# Mutating a nanobody against a SHOCT-like domain-containing protein

The target, a SHOCT-like domain-containing protein from Veillonellaceae: MNEQLSNHTLEANKLQAEARSISQEQLQHEVDYVRAQHILQSLFHKGLLSADEFSKITAVNRKTFSPVLAAILPSIP

The starting nanobody: QVQLVESGGGSVQAGGSLRLSCAASGRTSSILAMAWFRQAPGKERENVAVISVEFGFPYYAESVKGRFTISRDNAKNTVYLQMNSLKPEDTAVYYCAALPYSGGRPSDLNGYKYWGQGTQVTVSS

Predicted structure:
């Protein structure tokens, strides 16, 4: 049972580590998402956003930038 | 604020392999992506590969896909370029570069604020 949960985490990490080449356009999407999330995380750390606001804006960022890893690794405040 | 040091360049015959390393030091927490660029004599510097620090997503220029692999060791702040099946047209000075969060486009050399001094790769027929 713990082995099964561990395997799902390992599989997600392997997919990230073994990610194949992405297009130049997709690379730009991933970079833009990371930048937006970095700003969002800074605001959250400073106490300027609630967890609910962080989640809602993260969902907007995922829709706006279409990052590949967002579909595999859920966002966590 | 960030220093980059390349190593691993050298001469090999066509079909051979080399592994380049780029060690980053300083305020590396400001770095969003790391990349390899190369410049052959008389040509413009071109992107070879990019890796995102947070997600580990690699991008490769079409001319190196399937032959080169970029990877990163988070514990050592080091990026590698494994170059297999080398061709004479891969001969160039290879530069490690780092893209800050405030920088530009990840495949555009003008977006990269930090650069190593370069390492020569020579592939003979």
């Amino acid at each position: 049972m713990n082995e099964q949960l561990s395997n799902h985490t390992l599989e997600a990490n392997k997919l990230q580590a073994e990610a194949r080449s992405i297009s130049q356009e997709q690379l730009q999407h991933e970079v833009d998402y990371v930048r937006a999330q970095h700003i969002l995380q800074s605001l959250f750390h400073k106490g300027l956003l609630s967890a609910d606001e962080f989640s809602k804006i993260t969902a907007v960022n995922r829709k706006t930038f279409s990052p590949v890893l967002a579909a595999i690794l859920p966002s966590i405040p | 604020q960030v220093q980059l040091v390349e190593s691993g360049g050298g001469s090999v015959q066509a079909g051979g392999s080399l592994r380049l390393s780029c060690a980053a030091s300083g305020r590396t927490s400001s770095i969003l992506a790391m990349a390899w660029f190369r410049q052959a004599p008389g040509k413009e510097r071109e992107n070879v590969a990019v890796i995102s620090v947070e997600f580990g997503f690699p991008y490769y220029a079409e001319s190196v896909k399937g032959r080169f692999t970029i990877s990163r060791d988070n514990a050592k702040n080091t990026v590698y370029l494994q170059m297999n099946s080398l061709k004479p047209e891969d001969t160039a000075v290879y530069y490690c570069a780092a893209l800050p969060y405030s920088g530009g486009r990840p495949s555009d050399l003008n977006g990269y604020k930090y650069w190593g001094q370069g390492t020569q790769v020579t592939v003979s027929s």

The site was mostly helical. The binder's CDR2 met the target's S21–S23 loop and L69, while CDR1 and CDR3 lay along the helix running from target Q24 to H38. Residues are numbered sequentially along each chain, without an antibody numbering scheme. All structures and binding outcomes here were computed, and none was measured.

## 1. G56->T and L99->E

With G56->T and L99->E, the binder may well have bound far less avidly. G56 had made no steady contact, and L99 had only grazed target V31 and R35. The mutant had no reliable pose, so neither mutation could be singled out.

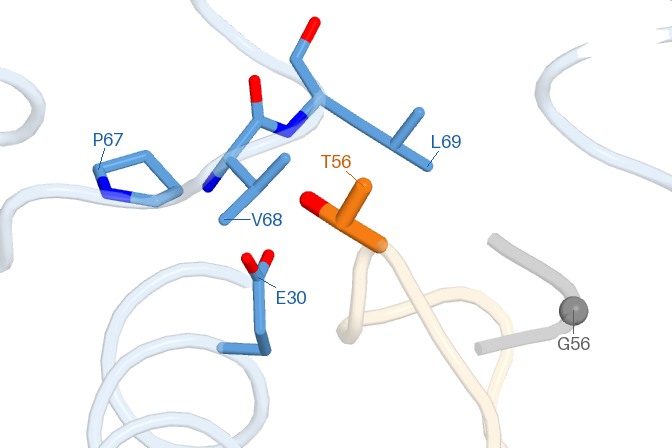
G56->T overlaid on the earlier pose near target E30, V68 and L69, with the old side chain gray, the new one orange and target residues blue. Here and below, any dashes link polar atoms that lie close in one sampled model; some don't hold up in repeat predictions, and the text doesn't count them.

## 2. Y59->R and Y101->W

The model indicated that Y59->R with Y101->W weakened the interface. Y59 had rested on target I22, S23, Q24 and L27, and Y101 on V34, R35 and H38. With both patches altered, no dependable pose emerged.

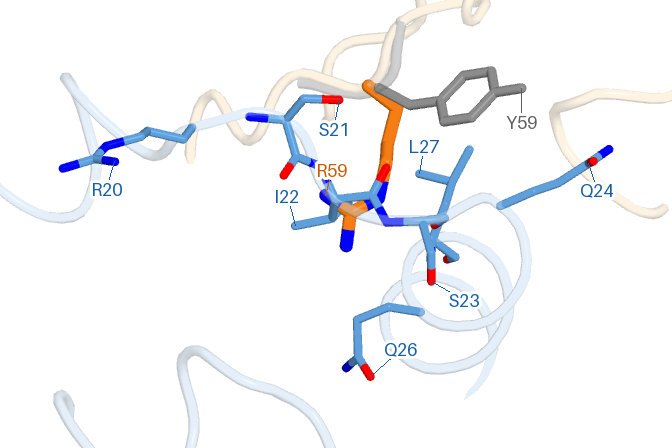
Y59->R overlaid on the earlier pose near target I22, S23, Q24 and L27.

## 3. Y59->F

Predicted binding after Y59->F was about the same. Phenylalanine kept the packing against target S23, Q24 and L27, though not I22, suggesting that the hydroxyl was dispensable. The starting design was retained.

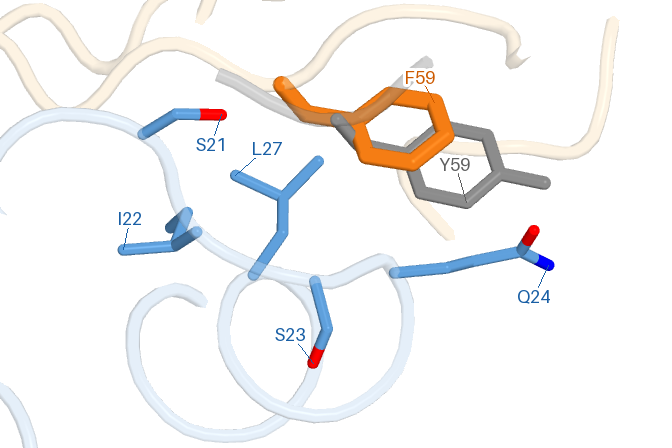
Y59->F beside target S23, Q24 and L27.

## 4. Y59->H and P106->Y

Modeled together, Y59->H and P106->Y appeared to impair binding. P106 had fitted against target L27, Q28 and V31, and the mutant could not be placed with confidence. Either the bulkier residue at 106 or the smaller, more polar ring at 59 may have been responsible.

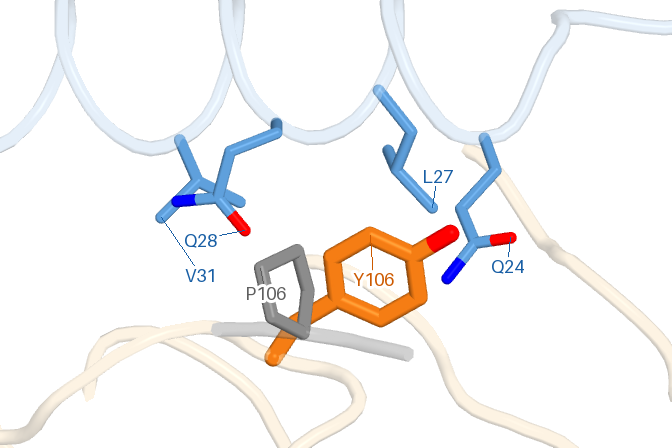
P106->Y beside target L27, Q28 and V31.

## 5. Y101->S

With Y101->S, the binder may well have bound much as before. Serine gave up the ring's packing but kept the backbone hydrogen bond to target R35 and added a bond to H38. Binder P100 lost its bond to R35, while E54 and L99 settled against target V34 and V31. These changes may have offset one another, and the mutation was not kept.

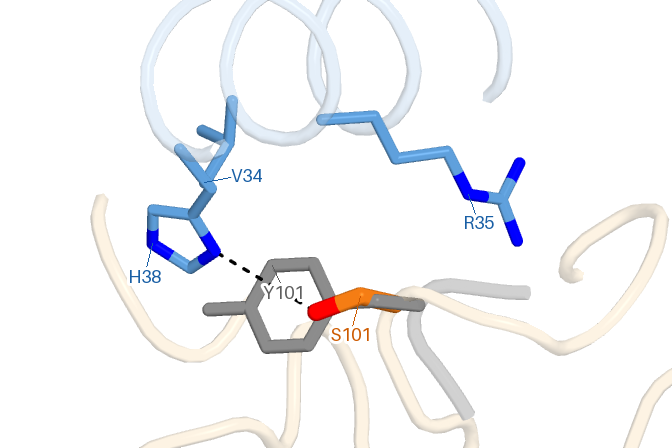
Y101->S beside target V34, R35 and H38.

## 6. L99->Y

In the model, L99->Y greatly weakened the interface. Leucine had scarcely reached target V31 and R35, yet tyrosine left no reliable pose. Given the earlier mutant containing L99->E, leucine may have helped to shape CDR3.

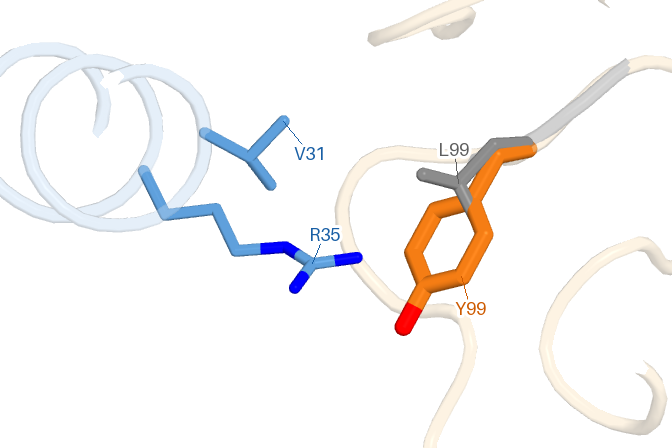
L99->Y overlaid on the earlier pose near target V31 and R35.

## 7. Y59->R

Predicted binding after Y59->R alone was far weaker, and no convincing pose was found. Since phenylalanine had been tolerated, a flexible, charged chain was probably a poor substitute for a ring lying across target S23, Q24 and L27.

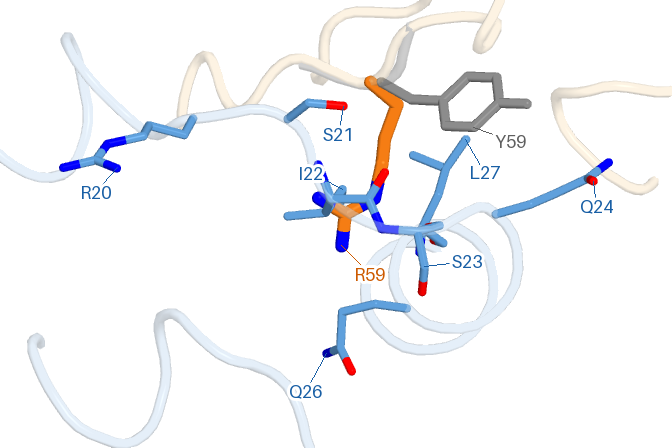
Y59->R overlaid on the earlier pose near target S23, Q24 and L27.

## 8. F55->L and S107->T

The modeled pair F55->L and S107->T appeared to leave binding unaffected. Leucine stayed on target L69 and exchanged V34 for E30, while threonine preserved serine's packing and hydrogen bond with target Q24. The starting design remained the best design so far.

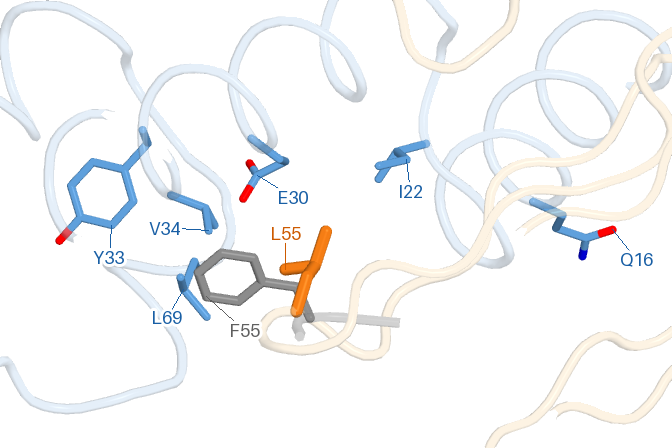
F55->L beside target E30, V34 and L69.

## 9. L32->Y and Y101->R

With L32->Y and Y101->R, the binder may well have bound much less avidly. Both original residues had packed against target V34 and R35, and the mutant had no trustworthy pose. Crowding at 32 or a positive charge near R35 could explain this, but the two were not separated.

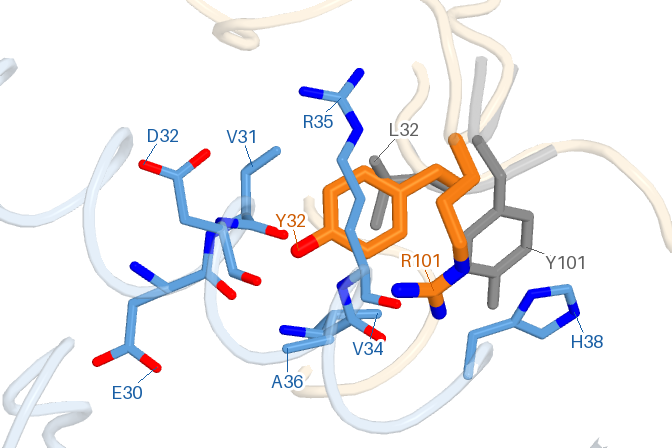
L32->Y and Y101->R overlaid on the earlier pose near target V31, V34, R35 and H38.

## 10. F55->G

The model indicated that F55->G strengthened the interface. The ring had covered target V34 and L69, whereas glycine only brushed L69. However, binder E54 now met V34, F57 shifted from L69 to I72, and Y59 hydrogen-bonded to Q24. Glycine may have let CDR2 settle in a way that leucine had not. This became the best design so far.

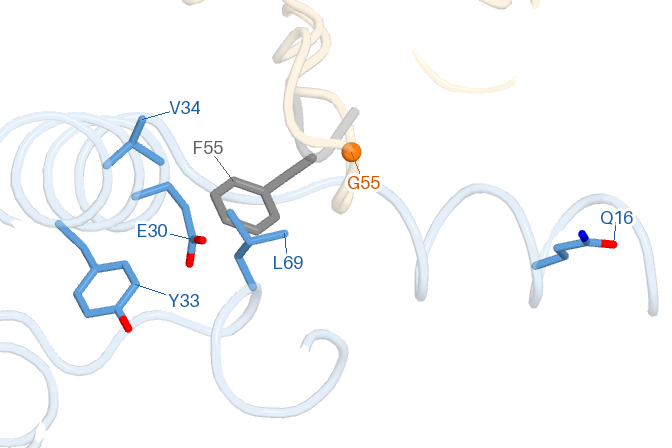
F55->G beside target E30, V34 and L69.

## 11. S107->N

Predicted binding after S107->N was essentially unchanged. Asparagine packed against target Q24, as serine had, and added a hydrogen bond to its backbone. The bond brought no evident benefit, and serine was retained.

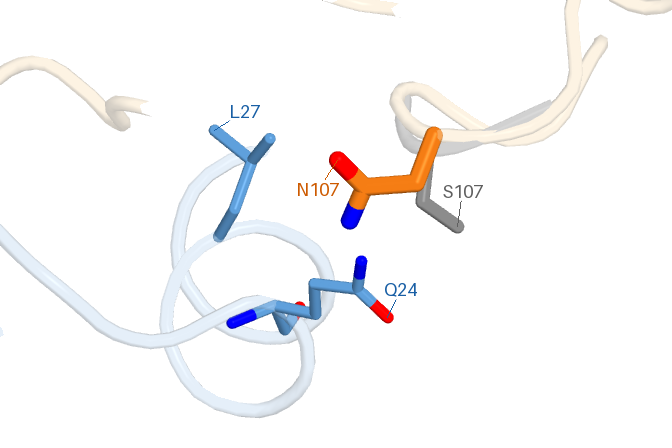
S107->N beside target Q24 and L27.

## 12. L32->I and P58->S

Modeled together, L32->I and P58->S appeared to enhance binding. Isoleucine reached target V34 as well as V31 and R35. Serine, which has the backbone NH that proline lacks, kept the backbone pairing with target I22 and extended it to R20. Binder G55 also bonded to R20, and F57 gained E30 and L69, although Y59 left I22 and L27 and Y60 lost a bond to S21. Both mutations were carried forward, their separate contributions unknown.

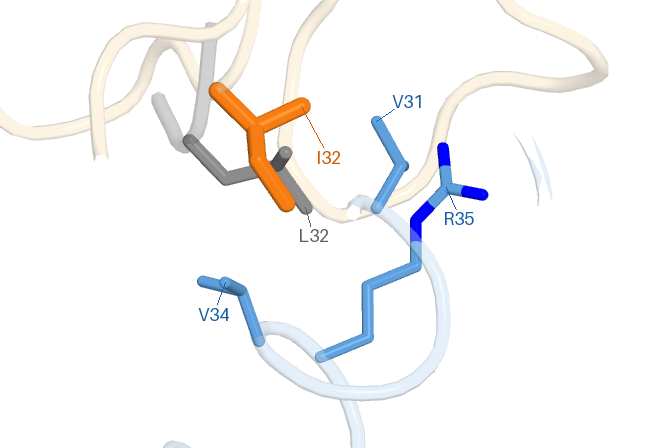
L32->I beside target V31, V34 and R35.

## 13. S52->R

With S52->R, the binder may well have bound far less avidly. Serine had only skimmed target L27. Arginine formed a salt bridge with target E30, but binder E54 lost V34 and Y59 lost S23. Accommodating the long side chain may have cost more than the charge pair returned.

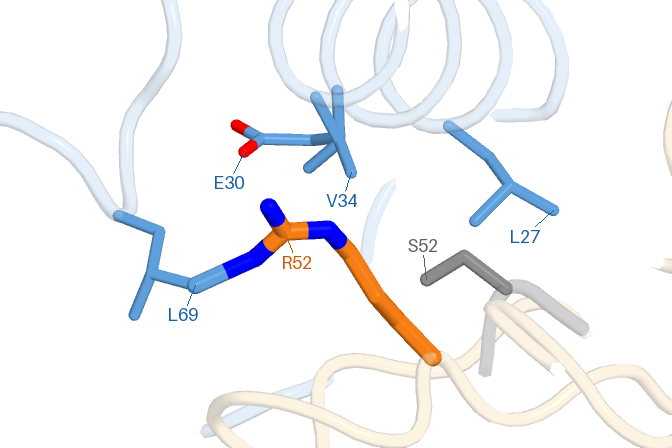
S52->R beside target L27 and E30.

## 14. R105->N

In the model, R105->N left the interface intact. Both residues packed against target Q28, so that contact apparently needed no positive charge. The mutation was not kept.

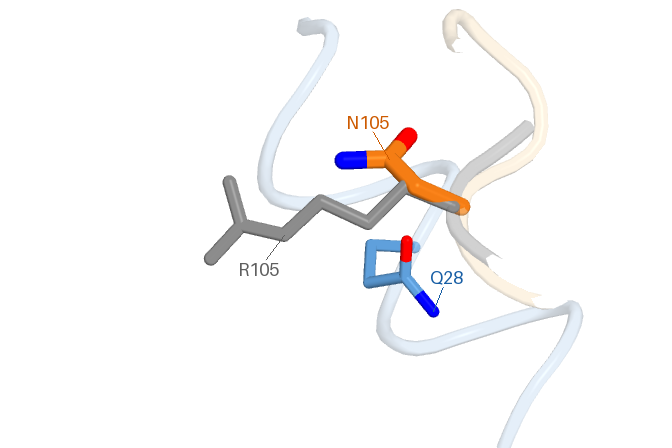
R105->N beside target Q28.

## 15. Y59->F and L109->P

Predicted binding after Y59->F and L109->P was stronger, making this the best design so far. Position 59 still lay on target S23 and Q24, and neither residue at 109 made steady contact. Binder E54 and R105 lost their packing on V34 and Q28, so the contacts did not explain the gain. Y59->F had been neutral earlier, which hinted at an effect of proline on CDR3, but the background had since changed.

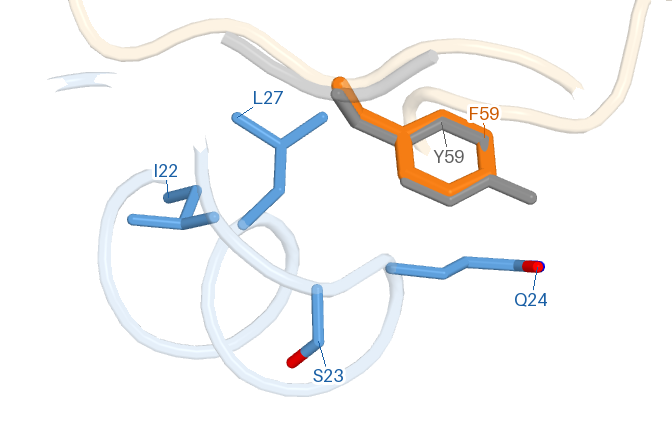
Y59->F beside target S23 and Q24.

## 16. F57->G and S58->P

The modeled pair F57->G and S58->P appeared to impair binding. F57 had nestled among target R20, I22, E30, V68, L69 and I72, whereas glycine merely brushed R20 and I22. Proline kept the backbone pairing with I22, but positions 55 and 58 lost their bonds to R20. Lost hydrophobic burial and lost hydrogen bonds were both plausible causes.

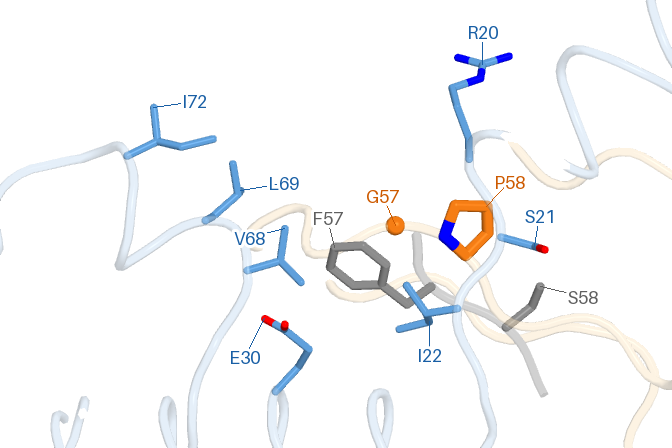
F57->G and S58->P beside target R20, I22, V68, L69 and I72.

## 17. G56->T

With G56->T alone, the binder may well have bound far less avidly. Glycine had lightly touched target R20, whereas threonine packed against A70. Binder G55 and F57 lost hold of R20, and I32 left V31. New contacts with target S21, I22 and L27 evidently did not compensate. The CDR2 turn may have needed a backbone shape that branched threonine adopts poorly.

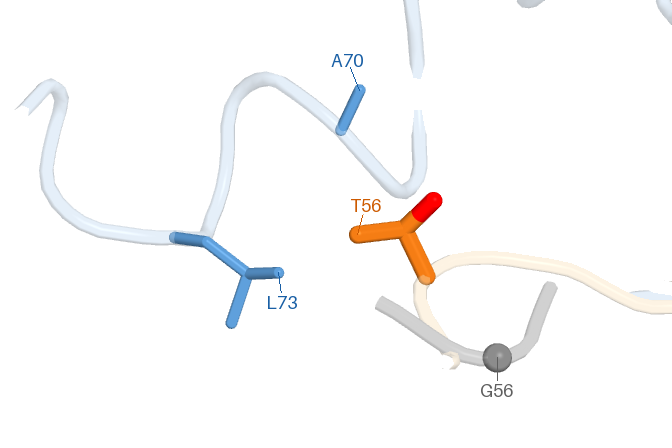
G56->T near target A70 and L73, with the old binder overlaid on the new pose.

## The resulting design

The best design overall carried L32->I, F55->G, P58->S, Y59->F and L109->P. Its predicted binding was far better than that of the starting nanobody, although confidence in the modeled interface was moderate.

Its sequence: QVQLVESGGGSVQAGGSLRLSCAASGRTSSIIAMAWFRQAPGKERENVAVISVEGGFSFYAESVKGRFTISRDNAKNTVYLQMNSLKPEDTAVYYCAALPYSGGRPSDPNGYKYWGQGTQVTVSS

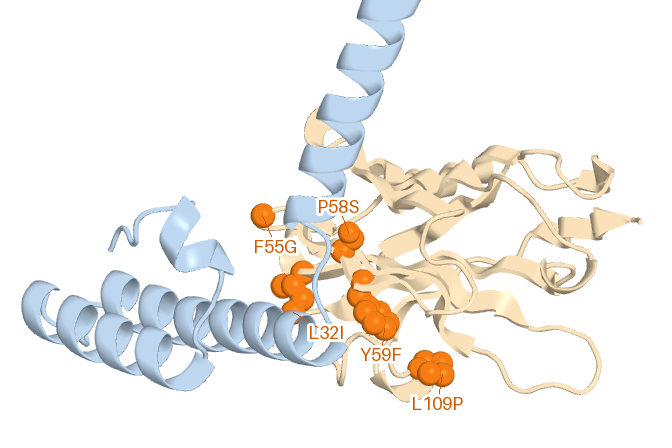
The whole final complex, with the target pale blue, the binder pale orange and side chains that differ from the start as orange spheres.

## What the predictions favored

On the CDR2 side, the predictions favored glycines at binder positions 55 and 56, followed by F57 against target I22, V68, L69 and I72. Serine at 58 allowed backbone pairing with target R20 and I22, and position 59 suited phenylalanine or tyrosine over S23 and Q24.

Along the target helix, the best design placed aliphatic I32 on V31 and V34, and compact P106 on L27, Q28 and V31. The backbone of binder P100, Y101, G103 and G104 held target R35. Position 101 tolerated serine, 105 asparagine, and 107 threonine or asparagine. The benefits of I32, S58, F59 and P109 were seen only in pairs.

The predictions argued against arginine at binder positions 52 and 59, threonine at 56 and tyrosine at 99. They favored close packing and an undisturbed loop backbone over an added salt bridge or side-chain hydrogen bond.